Nanobody mutations against a carrier domain-containing protein

The target is a carrier domain-containing protein, or possibly one domain of it. Its site combines a helical surface with neighbouring loops.

Target sequence: MTALDMIREDLRTLLHDKGAQTGEINADTPLLNGPYDIDSLDLATLVVTLEEKTGLTPFANGFVLFHTAGELAALFGG

Starting nanobody (VHH) sequence: DVQLQESGGGLVQAGGSLRLSCAASGSISRLFFIGWWRQAPGKEREFVARIDFLRYTDLADSVKGRFTISIDSAENTLALQMNRLKPEDTAVYYCFAWRGRDYWGQGTQVTVSS

Here is the predicted structure of the unmutated complex.
């Protein structure tokens, strides 16, 4: 399972649980200010989950810029 | 475990300024949210300001234009600059952080006299 697959699955679950619209999530899908109701708390929760699943901590030394699901996946090894 | 310690509270006249600091036992840059809440006597704790890990800041409407939140990475501290203080700003101010779970400081008293 790729990091993008984990992101796609976790985001769909998150959106479903908050009663928001879900749909296709691809590498170029913007996360904030994009087509889905995702705020910074949602992203922080996702990152904590990804850290637990992968054992990687790409934000350990501070903020790293990302906009899309694919960019986030790349931080966790793609 | 992250431990948070506030400082800089005190007594100040209305219209004056105060700068609060929050020291963290671990690196602040690893926290996903860090900010300030306050609680006045007889009231519920209310949100004041926050910085998230994406560099966005949010401030309560009642303090916008008067308060500024910032992180000093070199000193590993969070700051709250409070300008044009009003008696209504009187409260215990709590440093708050989140990285999957909540972390709270002990609080520092701010008293604004008219």
């Amino acid at each position: 399972m790729t990091a993008l697959d984990m992101i796609r699955e976790d985001l769909r679950t998150l959106l479903h649980d908050k009663g928001a619209q879900t749909g296709e999530i691809n590498a170029d899908t913007p996360l904030l200010n994009g087509p889905y109701d995702i705020d910074s708390l949602d992203l922080a929760t996702l990152v904590v989950t990804l850290e637990e699943k992968t054992g990687l901590t790409p934000f350990a030394n501070g903020f790293v810029l990302f906009h899309t699901a694919g960019e986030l996946a790349a931080l966790f090894g793609g | 475990d992250v431990q948070l310690q506030e400082s800089g509270g005190g007594l100040v006249q209305a219209g004056g300024s105060l700068r609060l600091s929050c020291a963290a036992s671990g690196s602040i840059s690893r926290l996903f949210f860090i900010g300030w809440w306050r609680q006045a006597p007889g009231k519920e704790r209310e949100f004041v300001a926050r910085i998230d890990f994406l560099r966005y800041t949010d401030l309560a409407d009642s303090v916008k234009g008067r308060f500024t939140i910032s992180i000093d990475s070199a000193e590993n501290t969070l700051a709250l600059q409070m300008n044009r203080l009003k008696p209504e700003d009187t409260a215990v101010y709590y440093c708050f952080a989140w990285r999957g779970r909540d972390y709270w400081g002990q609080g520092t008293q701010v008293t604004v006299s008219s």

Residues are numbered sequentially along each chain, without an antibody numbering scheme. The helical part of the target's site comprises S40, L41, L43, A44, T45, V47, V48 and E51, and the loops supply L32, F59, A60, N61, G62, F63, L65 and F66. Nothing here is measured: the structures are predicted, and every effect on binding is judged from a model's assessment of the interface. Each round starts from the best design so far and is compared with it.

Round 1 pairs S29I in the binder's CDR1 with F53S in CDR2, and the modelled interface deteriorates. S29 only brushes the target's F59, N61 and G62, whereas F53 rests against the target's L43, A44, V47, F59 and F66. The variant cannot be placed reliably, so its contacts are unknown. A small polar serine probably covers that hydrophobic patch poorly, but the two effects cannot be separated.

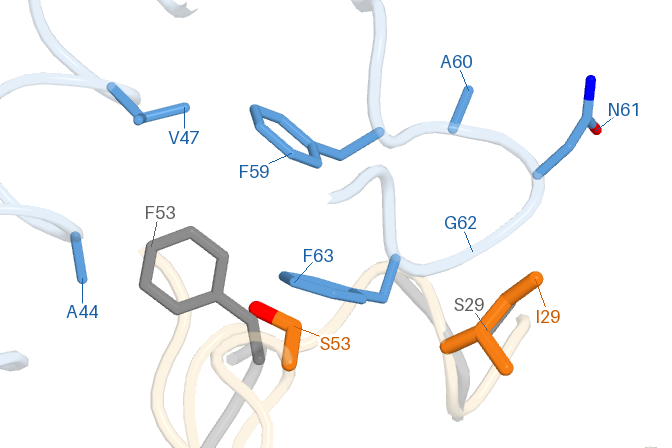
F53S and S29I near target A44, V47, F59, N61 and G62, with old side chains in gray, new ones in orange and target residues in blue. Dashes in these pictures mark polar contacts in a single prediction; the discussion ignores those that don't recur across predictions.

Round 2 tries W98M in CDR3, which is expected to hurt binding. The tryptophan lies against the target's A44, and with methionine the model finds no dependable arrangement of the complex. A broad, rigid ring may cover the surface around a small alanine better than a flexible chain does.

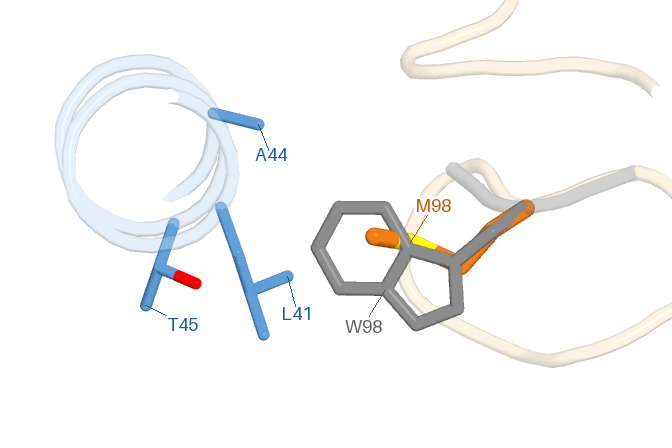
W98M, shown with target L41, A44 and T45.

In round 3, F53M and W98Y together underperform in silico. Both original rings touch the target's A44, with F53 extending across the adjoining hydrophobic patch. Position 53 stays nonpolar and position 98 aromatic, yet the binder's placement becomes uncertain, which suggests that size and shape matter at one or both.

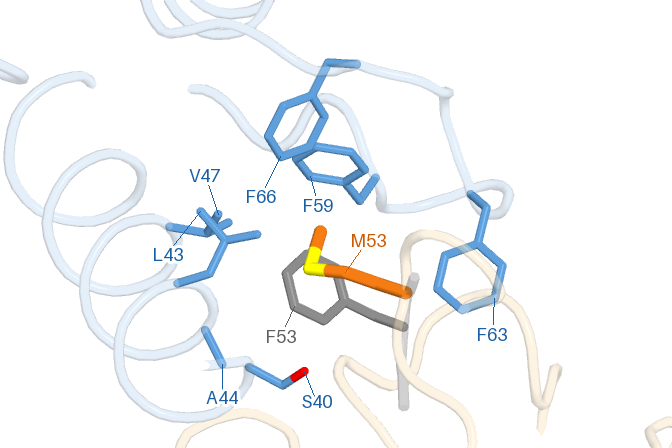
F53M, shown with target L43, A44, V47, F59 and F66.

Round 4 makes I34V in CDR1, and the modelled interface is essentially unchanged. Neither side chain keeps a steady contact with the target, which fits the indifference to a slightly shorter residue. The mutation is not carried forward.

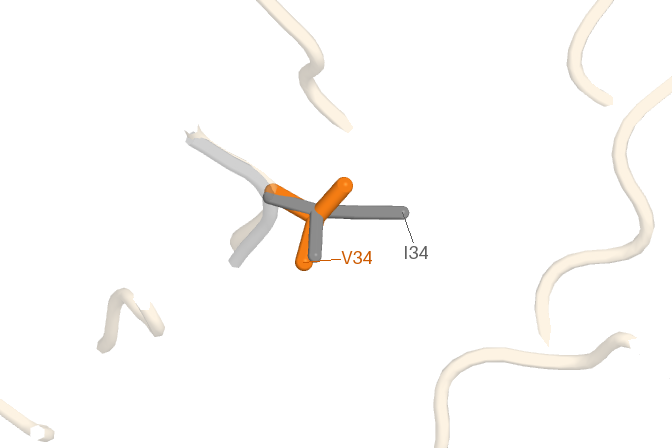
I34V, with no target residue close enough to be drawn.

With F53G and L54M in round 5, the design is less likely to bind, by the model. These CDR2 neighbours cover adjoining surfaces, F53 around the target's V47 and F59, and L54 against its L32, S40, F63 and F66. No reliable pose emerges for the variant. Glycine removes the ring and may loosen the loop, though the methionine could also contribute.

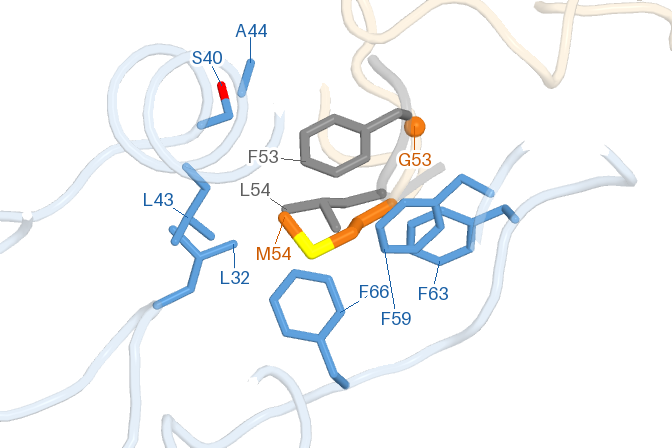
F53G and L54M, shown with target L32, S40, L43, F59, F63 and F66.

Round 6 tests F53R alone, and the modelled interface deteriorates. The phenyl ring's packing against the target's L43, V47 and nearby residues gives way to an uncertain placement. Arginine is large, but it probably suits this patch poorly because the nonpolar side chains there offer its charge no partner.

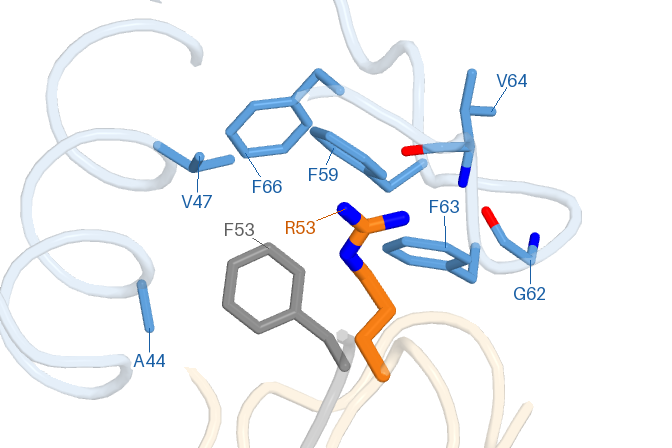
F53R, shown with target A44, V47, F59, F63 and F66.

L54K, in round 7, is expected to hurt binding. Leucine meets the target's L32, S40, F63 and F66, while the lysine variant cannot be positioned with confidence. The likely cost is drawing a charged amine out of water into mostly hydrophobic surroundings.

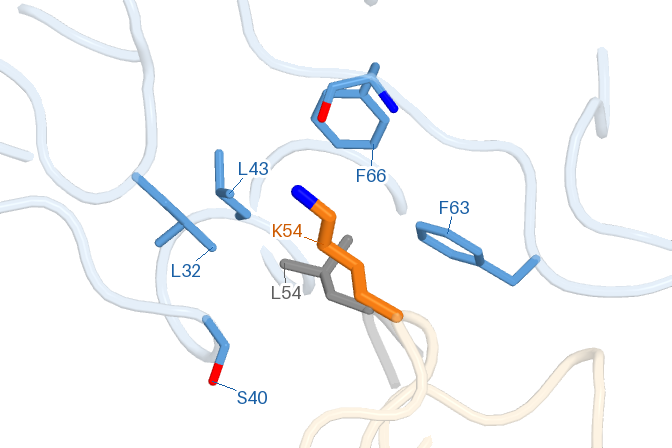
L54K, shown with target L32, S40, F63 and F66.

Round 8 introduces F32R in CDR1, and the variant underperforms in silico. The binder's F32 sits on the target's helix at A44, V47 and V48, and no trustworthy contacts are available for the arginine. Those small aliphatic side chains presumably favor a nonpolar ring over a charged group.

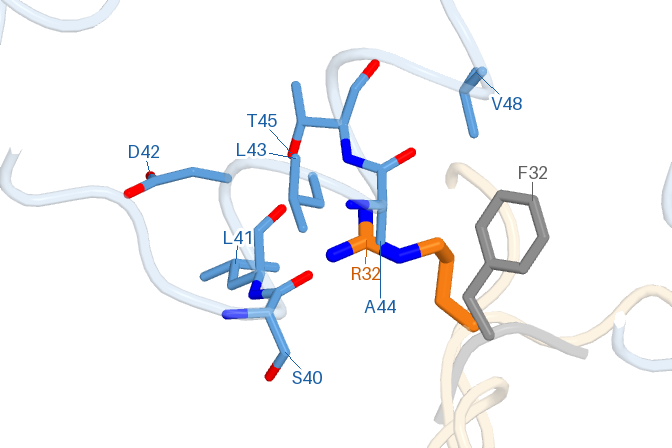
F32R, shown with target L41, A44, T45 and V48.

In round 9, F53A leaves the design less likely to bind, by the model. The ring that spans the target's helix and its loop residues F59 and F66 shrinks to a methyl group, and the pose becomes uncertain. Since alanine adds no charge, the result suggests that this position needs bulk as well as nonpolar character.

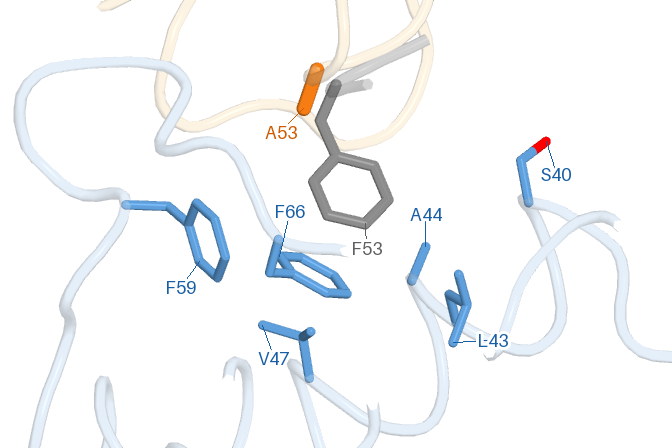
F53A, shown with target L43, A44, V47, F59 and F66.

Round 10 makes R99L in CDR3, and the modelled interface deteriorates. R99 forms a salt bridge with the target's E51, which leucine cannot do, and the variant has no dependable pose. The charge pair may help to orient the binder on an otherwise largely hydrophobic site.

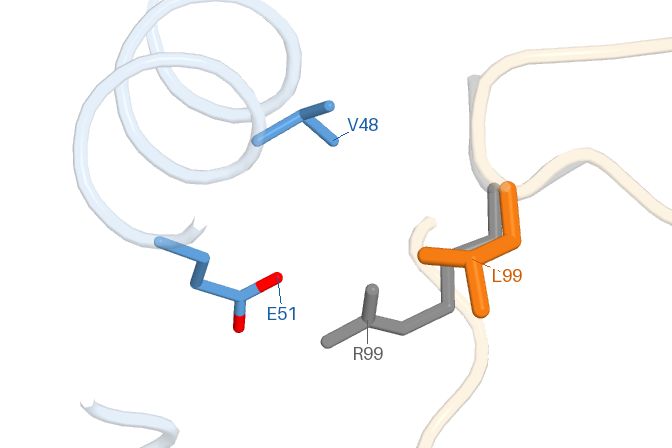
R99L, shown with target V48 and E51.

Round 11 combines R30Y in CDR1 with W98L, a pair expected to hurt binding. Beforehand, R30 leans on the target's A60 and W98 on its A44; afterwards, the complex is too uncertain to read. Losing the tryptophan could be enough, as in round 2, so this says little about tyrosine at position 30.

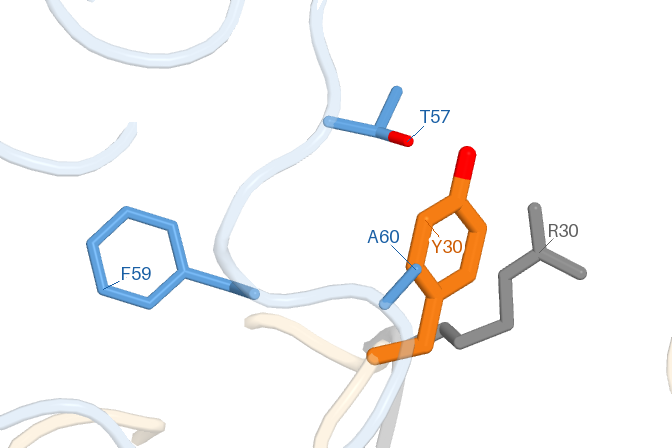
R30Y, shown with target T57, F59 and A60.

F33S in CDR1 and L54S come together in round 12 and underperform in silico. F33 touches the target's S40, L41 and A44, while L54 reaches its L32, F63 and F66 as well as S40. The model cannot settle the variant in place. The serines remove much nonpolar surface, but the loss cannot be assigned to either one.

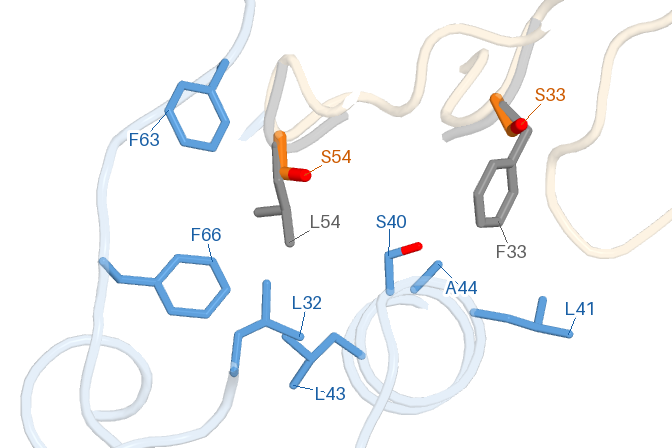
F33S and L54S, shown with target L32, S40, L41, A44, F63 and F66.

Round 13 brings F53N and Y56H into CDR2, and by the model the design is less likely to bind. Y56 originally touches the target's L32, and F53 its hydrophobic patch. The new contacts are unresolved. A polar asparagine plausibly fits that patch badly, while the histidine's own effect is unknown.

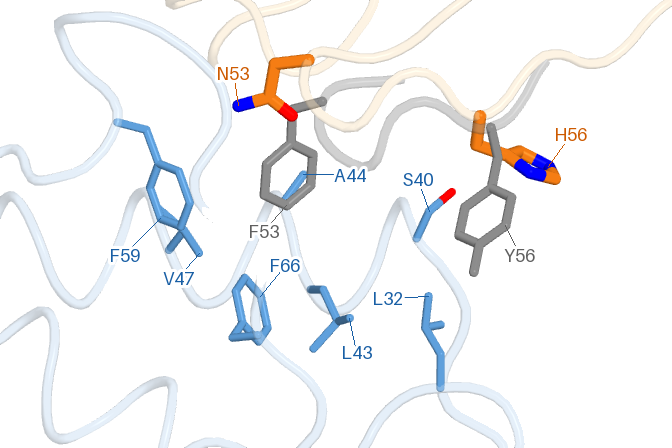
F53N and Y56H, shown with target L32, L43, V47, F59 and F66.

With S29T and W98F in round 14, the modelled interface deteriorates. S29 grazes the target's loop around N61, W98 lies on its A44, and neither replacement can be located reliably. Phenylalanine may be too small to stand in for tryptophan, although S29T clouds that reading. The starting sequence remains the best design so far.

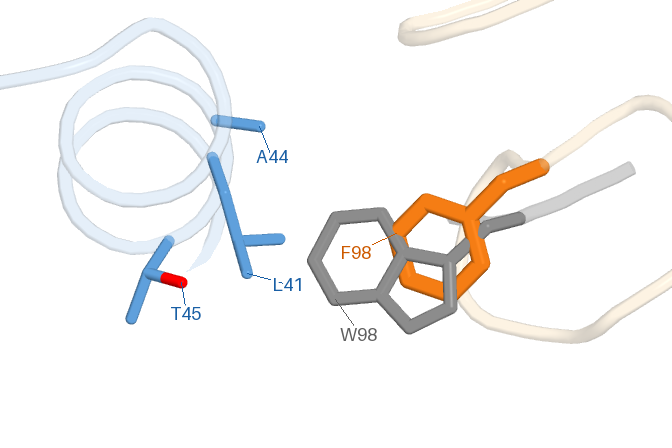
W98F, shown with target L41, A44 and T45.

Round 15 tries F33V, and the modelled interface improves. Phenylalanine presses against the target's S40, L41 and A44, whereas valine only skims L41. Elsewhere, the binder's Y56 gains contact with the target's S40, and its F53 loses contact with the target's F66. These contacts do not readily explain the gain; a smaller side chain may let the surrounding loops sit more comfortably. F33V is carried forward.

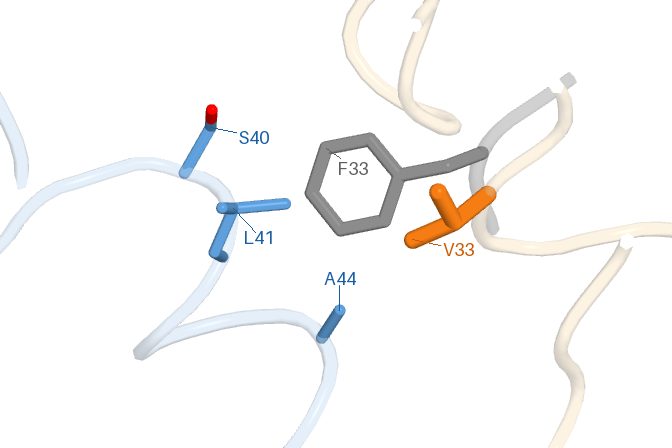
F33V, shown with target S40, L41 and A44.

Round 16 makes L54F, and the design is far more likely to bind, by the model. In the V33 background, L54 rests only on the target's S40, but phenylalanine reaches L32, S40, L43, F63, L65 and F66. The binder's F53 regains the target's F66, its W98 picks up L41 and its D52 settles against S40, while its Y56 leaves L32 and S40. The larger ring appears to fill a hydrophobic recess between the target's helix and loops. L54F joins F33V in the best design so far.

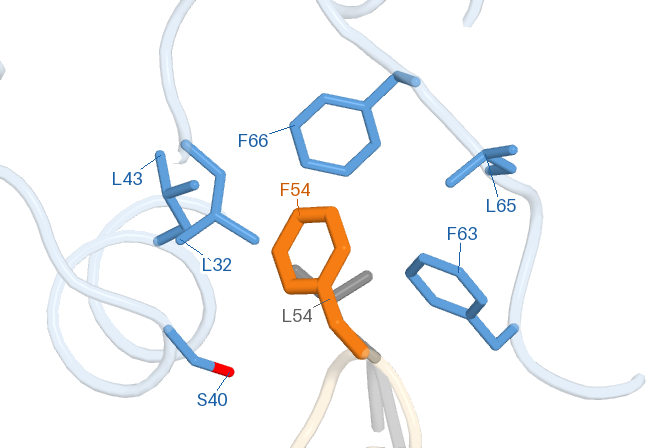
L54F, shown with target L32, S40, L43, F63, L65 and F66.

In round 17, D52H in CDR2 is expected to hurt binding severely. The aspartate sits against the target's S40 and hydrogen bonds to it, while the histidine variant has no reliable placement. A bulkier ring may crowd this spot beside the binder's F53 and F54, so the result need not mean that the hydrogen bond itself is essential. D52 stays.

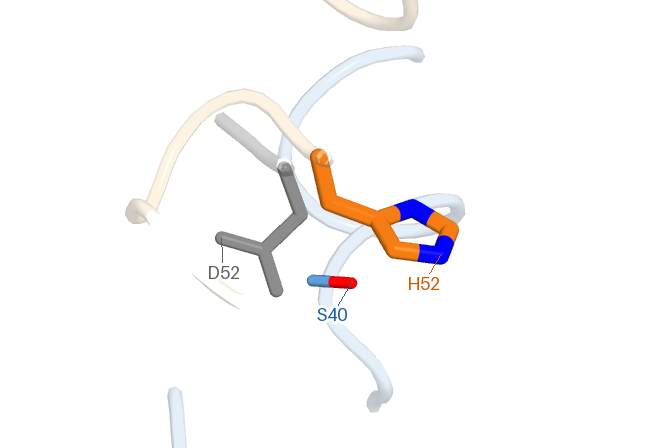
D52H, shown with target S40.

Round 18 tests F54M, which underperforms in silico. Methionine still meets the target's L32, S40, L43 and F63 but no longer reaches L65 or F66. The binder's D52, F53 and W98 also lose the packing they gain in round 16, while its Y56 returns to the target's L32 and S40 and its R50 meets L41. A flexible chain seems to fill the recess less fully than a ring, and F54 is retained.

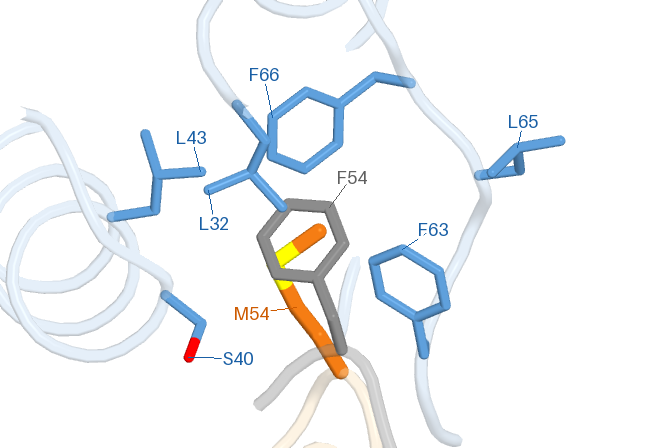
F54M, shown with target L32, S40, L43, F63, L65 and F66.

Round 19 combines S29L with F54Y, and the pair outperforms the best design so far in silico. Tyrosine keeps all of phenylalanine's packing partners and adds a hydrogen bond to the backbone of the target's F66. L29, like the serine, only brushes the target's N61, G62 and F63, now along with F59. The binder's D52 loses both its hydrogen bond and its packing with the target's S40. The new backbone bond is a plausible source of the gain, but neither mutation is tested alone. Both are kept.

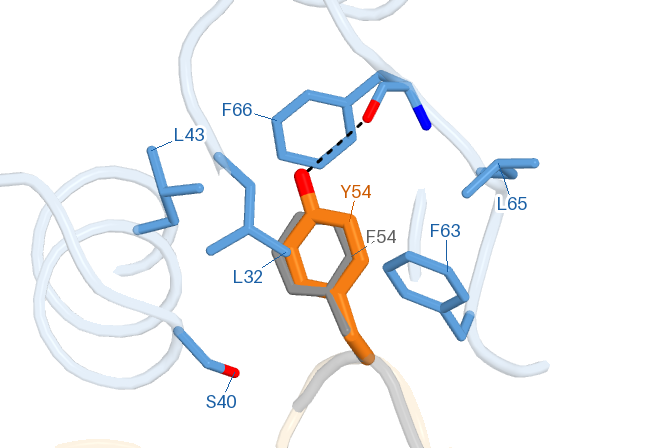
F54Y, shown with target L32, S40, L43, F63, L65 and F66.

The best design overall carries S29L, F33V and L54Y relative to the start. By the model it is far more likely to bind than the starting nanobody, and its interface is predicted with confidence.

Final sequence: DVQLQESGGGLVQAGGSLRLSCAASGSILRLFVIGWWRQAPGKEREFVARIDFYRYTDLADSVKGRFTISIDSAENTLALQMNRLKPEDTAVYYCFAWRGRDYWGQGTQVTVSS

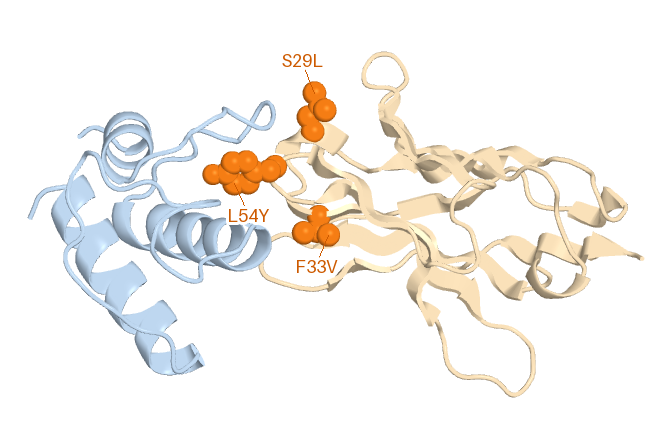
The whole final complex, with the target in pale blue, the binder in pale orange and the side chains that differ from the start as orange spheres.

For this target, the predictions favor aromatic side chains spread across the hydrophobic helix and loops. The binder's F53 bridges the two, touching the target's L43, A44, V47, F59, F63 and F66. Beside it, position 54 does best with a ring in the recess lined by the target's L32, L43, F63, L65 and F66. Phenylalanine is preferred there to leucine or methionine, and tyrosine offers the same packing plus a backbone hydrogen bond. The binder's F32 covers the target's A44, V47, V48 and F59, and its W98 covers L41, A44, T45 and V48.

Around that core, the predictions favor keeping the binder's R99 opposite the target's E51, valine over phenylalanine at binder position 33, and aspartate over histidine at 52. The binder's R30 remains against the target's A60, though its own contribution, like that of L29, is not isolated. The changes to avoid, by the model, are a positive charge at binder positions 32, 53 or 54, a small side chain at 53, replacement of W98 and loss of the salt bridge at 99.